The surface this nanobody covers is a helical stretch near the N-terminus of a PIN domain-containing protein from Bacteroidota, where nonpolar side chains lie between acidic ones. Every structure and binding outcome described here is a computational prediction, and none comes from an assay.

Target sequence: MKIDFIADTNFLIYVHEGNELIAPFLEYNFGISFISEVELLGFKNISKSQESKLKELIKDCFLIEWNSKIKEKTIDLRKRYSIKLPDAIIAATSLVYGLPLVTADKGFSKIEELDLILFEI

Starting binder sequence: QLQLVESGGGLVQAGGSLRLSCTASGSTGAMGWFRQGPGKEREFVAVISSAGDRTYYVDSVKGRFTISRDNAKNTLYLQMNSLKSEDTAVYYCAALLIANLGLRFYWGKGTRVTVSS

Predicted starting complex, target first:
């Protein structure tokens, strides 16, 4: 099984909400950073129904755990760019795996070495 | 440019059935159906992979609706059974196409489905 793309956290939120991104979600195999799991499941007042559905979506992805290569890349990106820590971890994951990042956040485009696949909502 | 043309909408009694069709002007990736009811935001209904081997449905239509495609005809279908008044909406065909610079979604103009009690 191969991973086609890395997705950011909002990708899964849009899929969960019934956005048109359900189509690429079924068409391709997505990897997500552990930080996206933390962001999706770790919000205050998450209902049991919301949590269950998000866990199902996460199971359909390849969950990529923290490791030293991602740490080193995250540190490098944070030194060079003004980006939030979760976004830096996601970008680092894309770079370490050599896979395009699928996102609606044009802010990632400032990271010159990223292979971005942008979509519009 | 890819064009999507829906057909098959209409007025139907609750408990009845309709079959929607969507013909694409060329090859596509994954395709799906979305709907927008009166005063509501557009919501996902069903999606099917380009190969036709993977499908996904919103919970409210599982067991009642069946998505399928005939790739030889570039046509997407939605068989809607056991229709309810809450299924009343404009139904939109959507298609994924990968262009040079990213993912592109193409939308049809929609077909109206009205379910009367």
């Amino acid at each position: 099984m191969k991973i086609d793309f890395i997705a950011d956290t909002n990708f899964l939120i849009y899929v969960h909400e019934g956005n048109e991104l359900i189509a690429p979600f079924l068409e391709y195999n997505f990897g997500i950073s552990f930080i996206s799991e933390v962001e999706l499941l770790g919000f205050k007042n998450i209902s049991k129904s919301q949590e269950s559905k998000l866990k199902e979506l996460i199971k359909d992805c390849f969950l990529i755990e923290w490791n030293s290569k991602i740490k080193e890349k995250t540190i490098d990106l944070r030194k060079r760019y003004s980006i939030k820590l979760p976004d830096a971890i996601i970008a680092a994951t894309s770079l370490v795996y050599g896979l395009p990042l699928v996102t609606a956040d044009k802010g990632f485009s400032k990271i010159e070495e990223l292979d971005l696949i942008l979509f519009e909502i | 440019q890819l064009q999507l043309v829906e057909s098959g909408g209409g007025l139907v009694q609750a408990g009845g059935s309709l079959r929607l069709s969507c013909t694409a002007s060329g090859s596509t990736g994954a395709m799906g159906w979305f709907r927008q009811g009166p005063g509501k935001e557009r919501e996902f209904v069903a999606v099917i992979s380009s190969a036709g081997d993977r499908t996904y449905y919103v919970d409210s239509v599982k067991g009642r609706f069946t998505i399928s495609r005939d790739n030889a005809k570039n046509t997407l279908y939605l068989q809607m059974n056991s229709l309810k008044s809450e299924d009343t909406a404009v139904y939109y065909c959507a298609a994924l196409l990968i262009a040079n610079l990213g993912l592109r979604f193409y939308w049809g103009k929609g077909t109206r489905v009205t379910v009367s009690s």

Residues are numbered sequentially along each chain, without an antibody numbering scheme. Initially, binder Phe44, Val47 and Phe105 cover nonpolar target residues from Leu21 to Leu26, while binder Trp107 and Ser50 meet the flanking Glu20 and Glu27. Each variant makes one substitution in the incumbent, the best binder so far, and is compared with it.

What does Val47Ile do on the binder face covering the helix?

Result: The calculation disfavors it. Isoleucine touches target Ile22, Ala23 and Leu26 just as valine does, while binder Leu96 trades target Glu27 for Ala23. The contacts offer no clear cause, though the extra carbon may crowd a snug site.

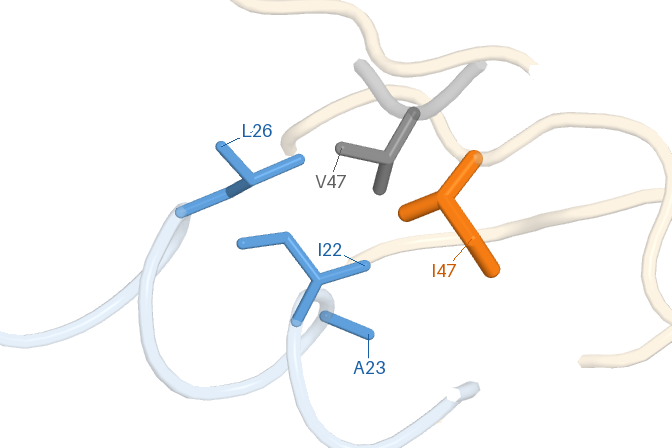
Val47Ile is shown with the old side chain in gray, the new one in orange, and target Ile22, Ala23 and Leu26 in blue. Only one of the repeated predictions is pictured each time, with dashes for its possible hydrogen bonds; the text goes by what most predictions agree on, which may be fewer bonds.

How does Ser50His, which exchanges a hydroxyl for a ring, compare?

Result: It ranks about level, and the incumbent stays. Histidine keeps the backbone hydrogen bond to target Glu27 but loses serine's side-chain bond. New contacts elsewhere, including those of binder Leu103 with target Leu118 and Phe119, may compensate.

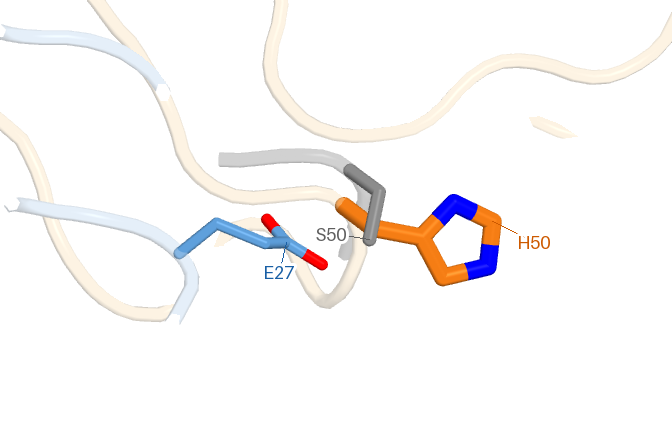
Ser50His is shown beside target Glu27.

What happens when Val47Tyr places an aromatic ring opposite the helix?

Result: The variant is strongly disfavored. Valine fits against target Ile22, Ala23 and Leu26, whereas tyrosine yields no reliable model of the complex. Together with the isoleucine variant, this suggests little room for anything larger than valine.

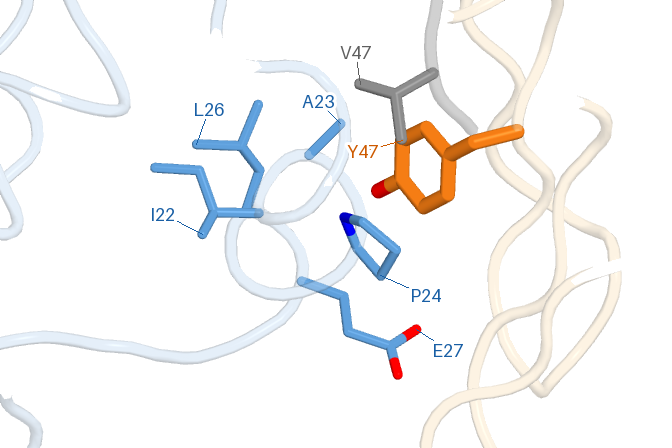
Val47Tyr appears with target Ile22, Ala23, Pro24, Leu26 and Glu27.

How does the binder respond to losing a positive charge through Arg54Leu?

Result: The calculation strongly disfavors the change. Arginine lies against target Leu26 and hydrogen-bonds to its backbone, but with leucine the binder cannot be placed with confidence. Leucine's side chain cannot donate that bond, which may be the reason.

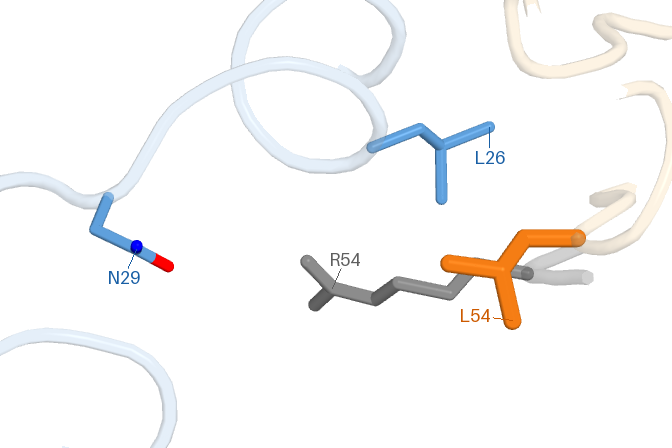
Arg54Leu is drawn with target Leu26 and Asn29.

What follows from Phe105Val in CDR3, the binder's third antigen-binding loop?

Result: This variant is heavily disfavored. The phenylalanine ring spans target Glu20, Leu21 and Pro24, and no dependable binding arrangement emerges without it. Valine is also nonpolar but is probably too short to cover this patch.

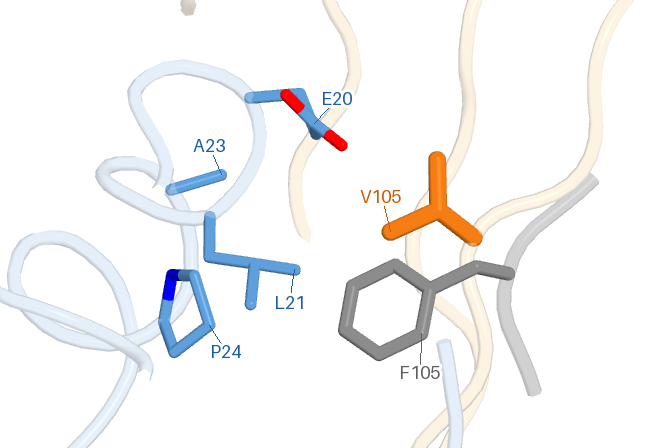
Phe105Val is shown with target Glu20, Leu21, Ala23 and Pro24.

What is the effect of adding a side chain to CDR3 with Gly102Ile?

Result: The calculation favors it, and it becomes the incumbent. Glycine only grazes target Ile117 and Leu118, whereas isoleucine rests against target Glu120. Binder Leu101 and Leu103 gain backbone hydrogen bonds with the backbone of target Leu118, although some helix contacts lapse. Replacing flexible glycine may steady the loop for pairing with this target strand.

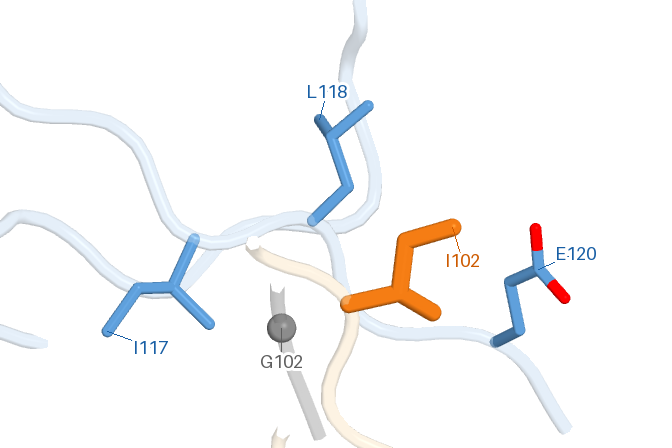
Gly102Ile appears beside target Ile117, Leu118 and Glu120.

How does the polar substitution Leu103Asn fare next door?

Result: It is disfavored. Leucine contacts target Phe119 and pairs its backbone with target Leu118 and Glu120, while asparagine merely brushes target Glu20, Leu21 and Phe119. The binder shifts, and its Leu101 also loses its bond to the strand. A nonpolar side chain here may help seat the whole loop.

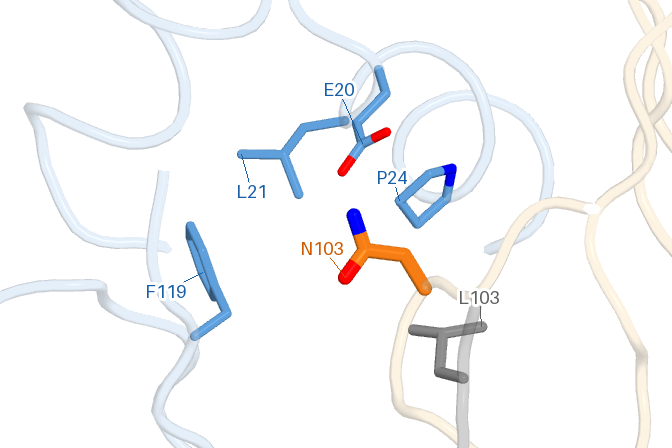
Leu103Asn is shown with target Glu20, Leu21, Pro24 and Phe119, the old binder overlaid on the new pose.

Does moving a side-chain branch with Ile98Leu matter?

Result: The calculation is essentially indifferent, so isoleucine stays. Of target Phe5, Tyr28 and Ile117, which isoleucine touches, leucine keeps only Ile117. Binder Ala30 and Phe105 regain helix contacts, possibly offsetting the loss.

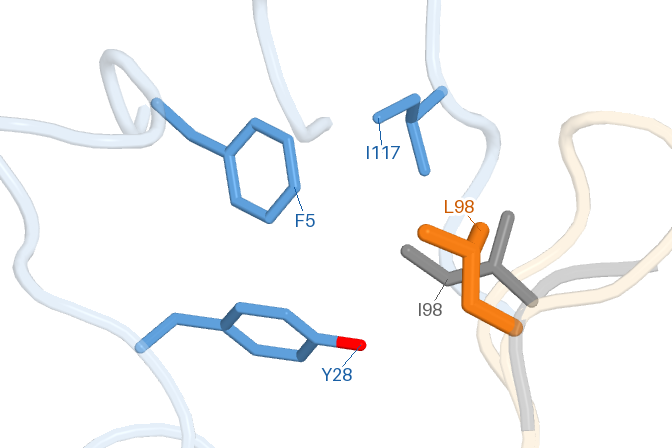
Ile98Leu is drawn among target Phe5, Tyr28 and Ile117.

What comes of putting a positive charge in CDR3 with Leu101Arg?

Result: The substitution is favored and joins Gly102Ile in the incumbent. Arginine preserves the backbone pairing with target Leu118, adding a salt bridge to target Asp115 and a hydrogen bond to the backbone of target Leu116. Its long, charged side chain appears to use polar partners on the strand that leucine cannot.

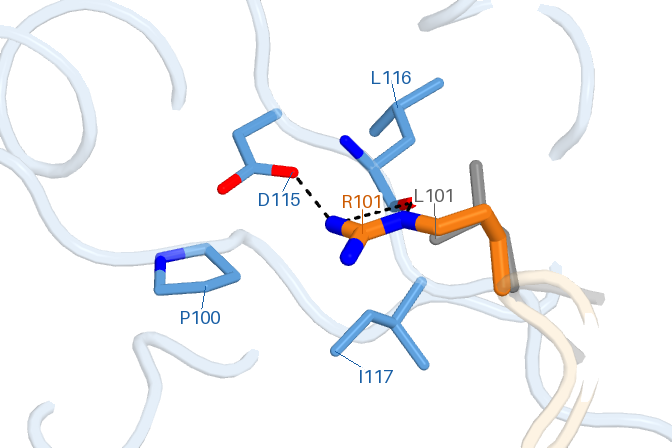
Leu101Arg appears with target Pro100, Asp115, Leu116 and Ile117.

Where does the aromatic substitution Arg54Phe rank?

Result: The calculation disfavors it. In this incumbent, arginine leans on target Leu26 and hydrogen-bonds to the backbone of target Phe25. Phenylalanine loses the bond and scarcely reaches Leu26, suggesting that nonpolar bulk cannot replace arginine's reach and polar tip.

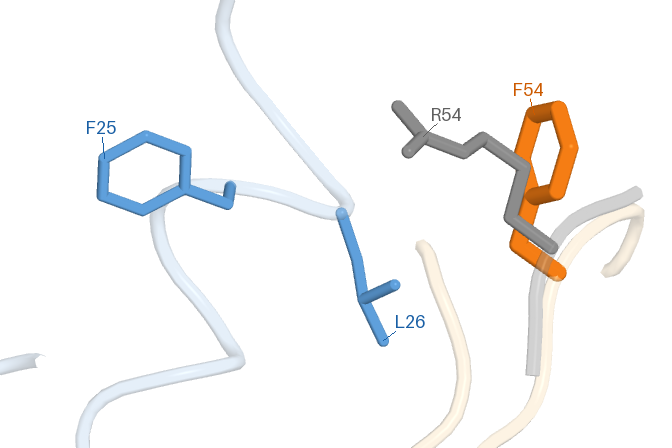
Arg54Phe is shown near target Phe25 and Leu26.

What happens when Ala30Arg sets a positive charge beside target Glu27?

Result: It is strongly disfavored. Arginine forms a salt bridge with Glu27 and touches target Phe25, but alanine's backbone hydrogen bond to Glu27 disappears. The binder moves, and its Phe34 and Phe44 change partners. Accommodating the long side chain seems to cost more than the charge pair returns.

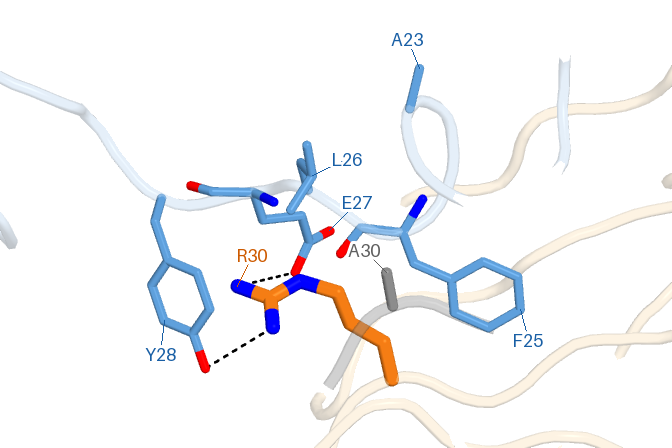
Ala30Arg is drawn with target Ala23, Phe25, Leu26, Glu27 and Tyr28.

How does CDR3 respond to the negative charge of Leu103Asp?

Result: The variant is disfavored by the calculation. Aspartate loses leucine's backbone pairing with target Leu118 and Glu120 and only skims target Phe119. Binder Ile98 also parts from target Phe5 and Tyr28. As with asparagine, a short polar group probably suits this nonpolar site poorly.

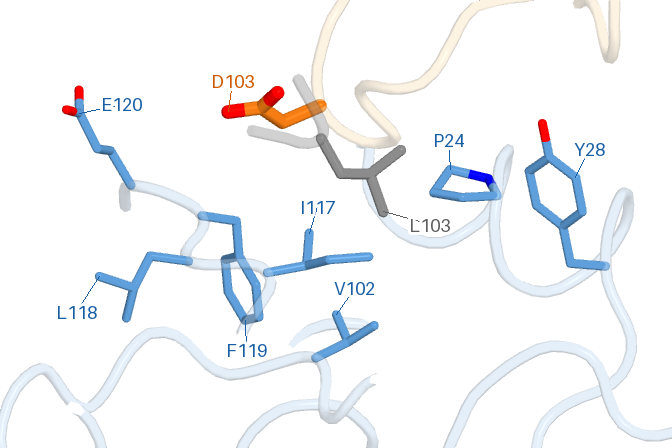
Leu103Asp appears among target residues including Pro24, Tyr28, Leu118, Phe119 and Glu120.

What difference does an acid make when it is introduced by Thr55Asp?

Result: Hardly any, and the substitution is not carried forward. Both residues make only glancing contact with target Leu26, and binder Phe44 loses its contact with target Ile22. Position 55 likely lies too near the edge of the interface to count for much.

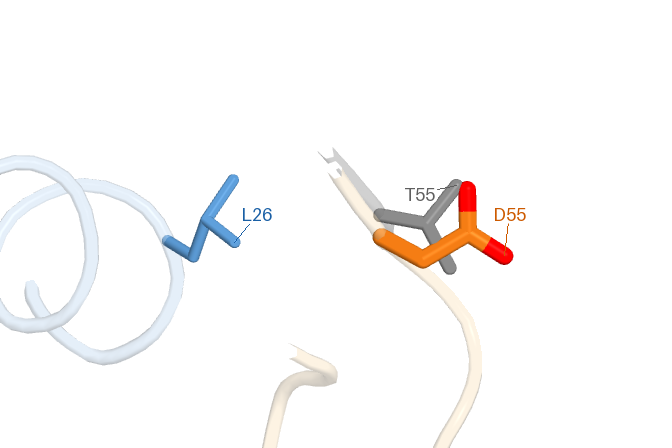
Thr55Asp is shown beside target Leu26.

What does shortening a side chain at the base of CDR3 with Leu96Ala do?

Result: The calculation strongly favors it, making this the new incumbent. Leucine presses against target Ala23 and Pro24, which alanine hardly reaches. Binder Ala30, Phe34 and Phe44 gain contacts with target Ala23, Asn19 and Gly18, respectively. Other contacts go, including the bond from binder Ala30 to target Glu27 and the contact of binder Ile102 with target Glu120. Less bulk may let the helix settle more comfortably, though these exchanges do not explain the size of the gain.

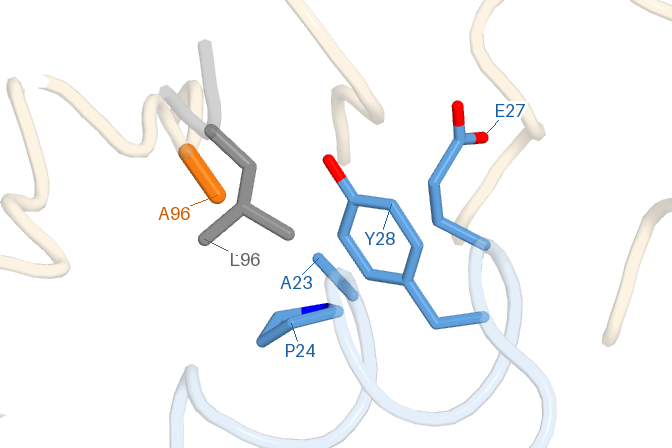
Leu96Ala is drawn with target Ala23, Pro24, Glu27 and Tyr28.

How does the larger side chain of Ile98Phe compare?

Result: Phenylalanine is disfavored. It meets target Phe5, Tyr28 and Ile117, the same partners as isoleucine, so the contacts leave the difference unexplained.

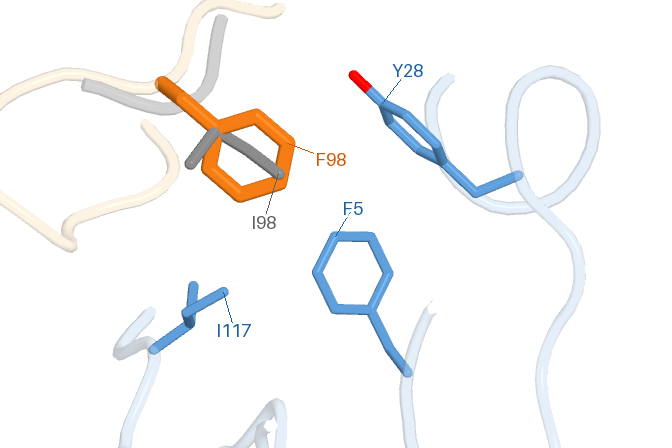
Ile98Phe appears among target Phe5, Tyr28 and Ile117.

What does Ile98Leu do now that the binder carries Arg101 and Ala96?

Result: It again ranks about level and is not adopted. Leucine keeps target Phe5 and Ile117 but gives up Tyr28. The site appears to accept either branched aliphatic side chain.

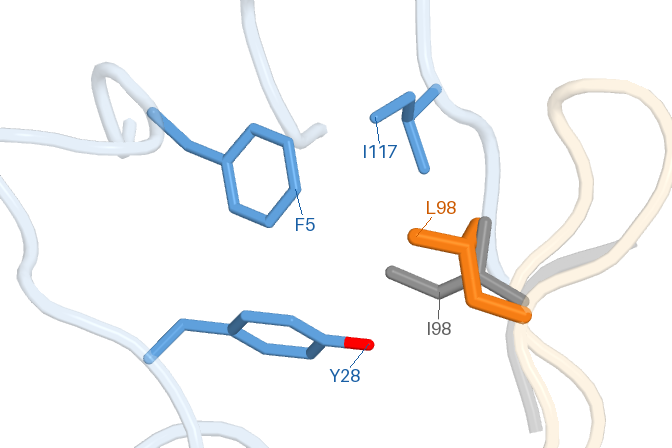
Ile98Leu is shown with target Phe5, Tyr28 and Ile117.

How does Arg54Tyr, which offers a ring with a hydroxyl, fare?

Result: It is disfavored by a wide margin. Arginine's packing and hydrogen bond at target Leu26 vanish, and tyrosine finds no lasting partner. Binder Ile102 and Leu103 gain contacts with target Glu120, but binder Phe34, Phe44 and Ile98 lose others. A hydroxyl on a rigid ring apparently cannot stand in for arginine's flexible, charged side chain.

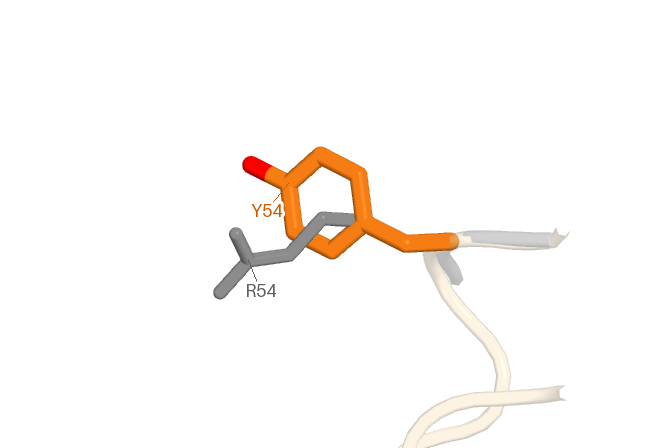
Arg54Tyr is shown with the old binder overlaid on the new pose and no target residue near enough to draw.

What is the effect of an aromatic ring in CDR3 through Ile102Tyr?

Result: The calculation has no clear preference, and isoleucine remains. In this incumbent it only brushes target Ile117 and Leu118, while tyrosine rests on Leu118. That fits the idea that replacing glycine matters more here than any particular side-chain contact.

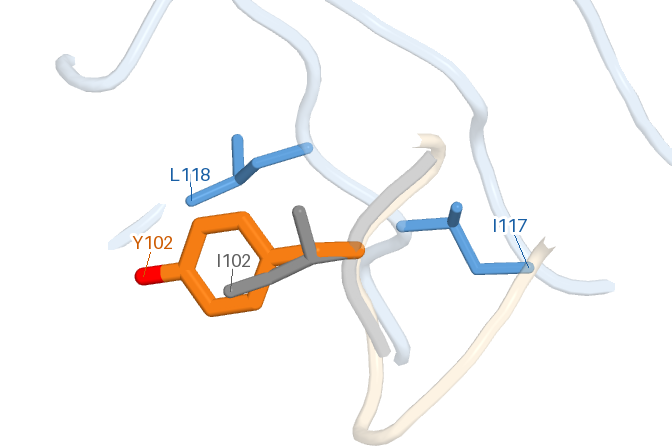
Ile102Tyr appears beside target Ile117 and Leu118.

What happens with Leu103Ala, which keeps the position nonpolar but makes it smaller?

Result: The calculation strongly disfavors it. Alanine retains the backbone pairing with target Leu118 and the contact with target Phe119. It even adds a backbone bond to target Glu120, with which binder Arg104 gains a salt bridge. However, leucine's contact with target Pro24 is lost, as is that of binder Phe44 with target Gly18. All the replacements tried here suggest that leucine's nonpolar bulk matters, and added polar bonds do not seem to make up for it.

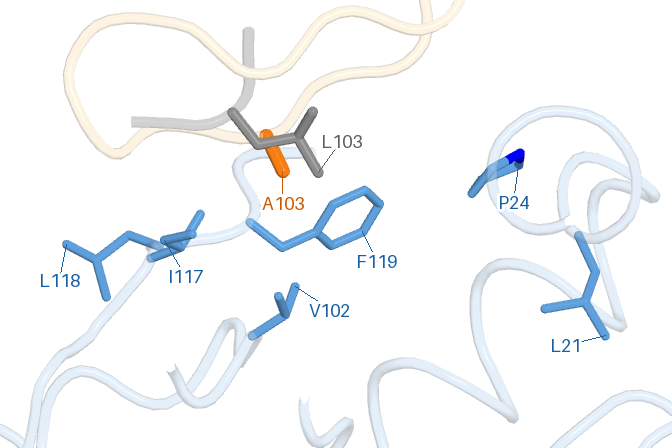
Leu103Ala is drawn with target Leu21, Pro24, Val102, Ile117, Leu118 and Phe119.

The best design overall carries Leu96Ala, Leu101Arg and Gly102Ile. The calculation strongly favors it over the start, and its interface is modelled with confidence.

Final binder sequence: QLQLVESGGGLVQAGGSLRLSCTASGSTGAMGWFRQGPGKEREFVAVISSAGDRTYYVDSVKGRFTISRDNAKNTLYLQMNSLKSEDTAVYYCAAALIANRILRFYWGKGTRVTVSS

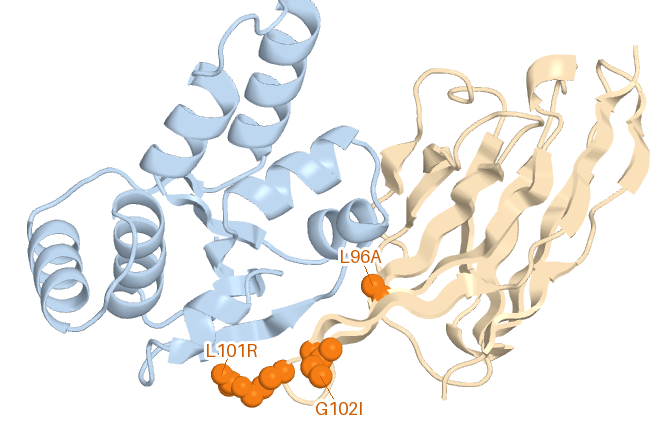
The whole complex is shown with the target in pale blue, the binder in pale orange, and the side chains of Leu96Ala, Leu101Arg and Gly102Ile as orange spheres.

Against this target, the predictions favor a binder that covers the helix and pairs CDR3 with the nearby strand. On the helix, they favor compact Val47 against target Ile22, Ala23 and Leu26, aromatic Phe105 across target Glu20, Leu21 and Pro24, and Arg54 bonding to the target backbone around Leu26, with small alanines at binder positions 30 and 96. Binder Ser50 bonds to target Glu27, and histidine is tolerated in its place. Binder Phe34, Phe44 and Trp107 add packing, and binder Asp59 pairs with target Lys53, though no variant tests these.

Along the strand, the predictions favor binder Arg101 reaching target Asp115, isoleucine or tyrosine over glycine at binder position 102, and binder Leu103 between target Pro24 and Phe119. Isoleucine or leucine suits binder position 98, beside target Phe5 and Ile117. They disfavor extra bulk at binder positions 47 and 98, arginine at 30, leucine or an aromatic ring at 54, a small or polar residue at 103, and shrinking the ring at 105 to valine.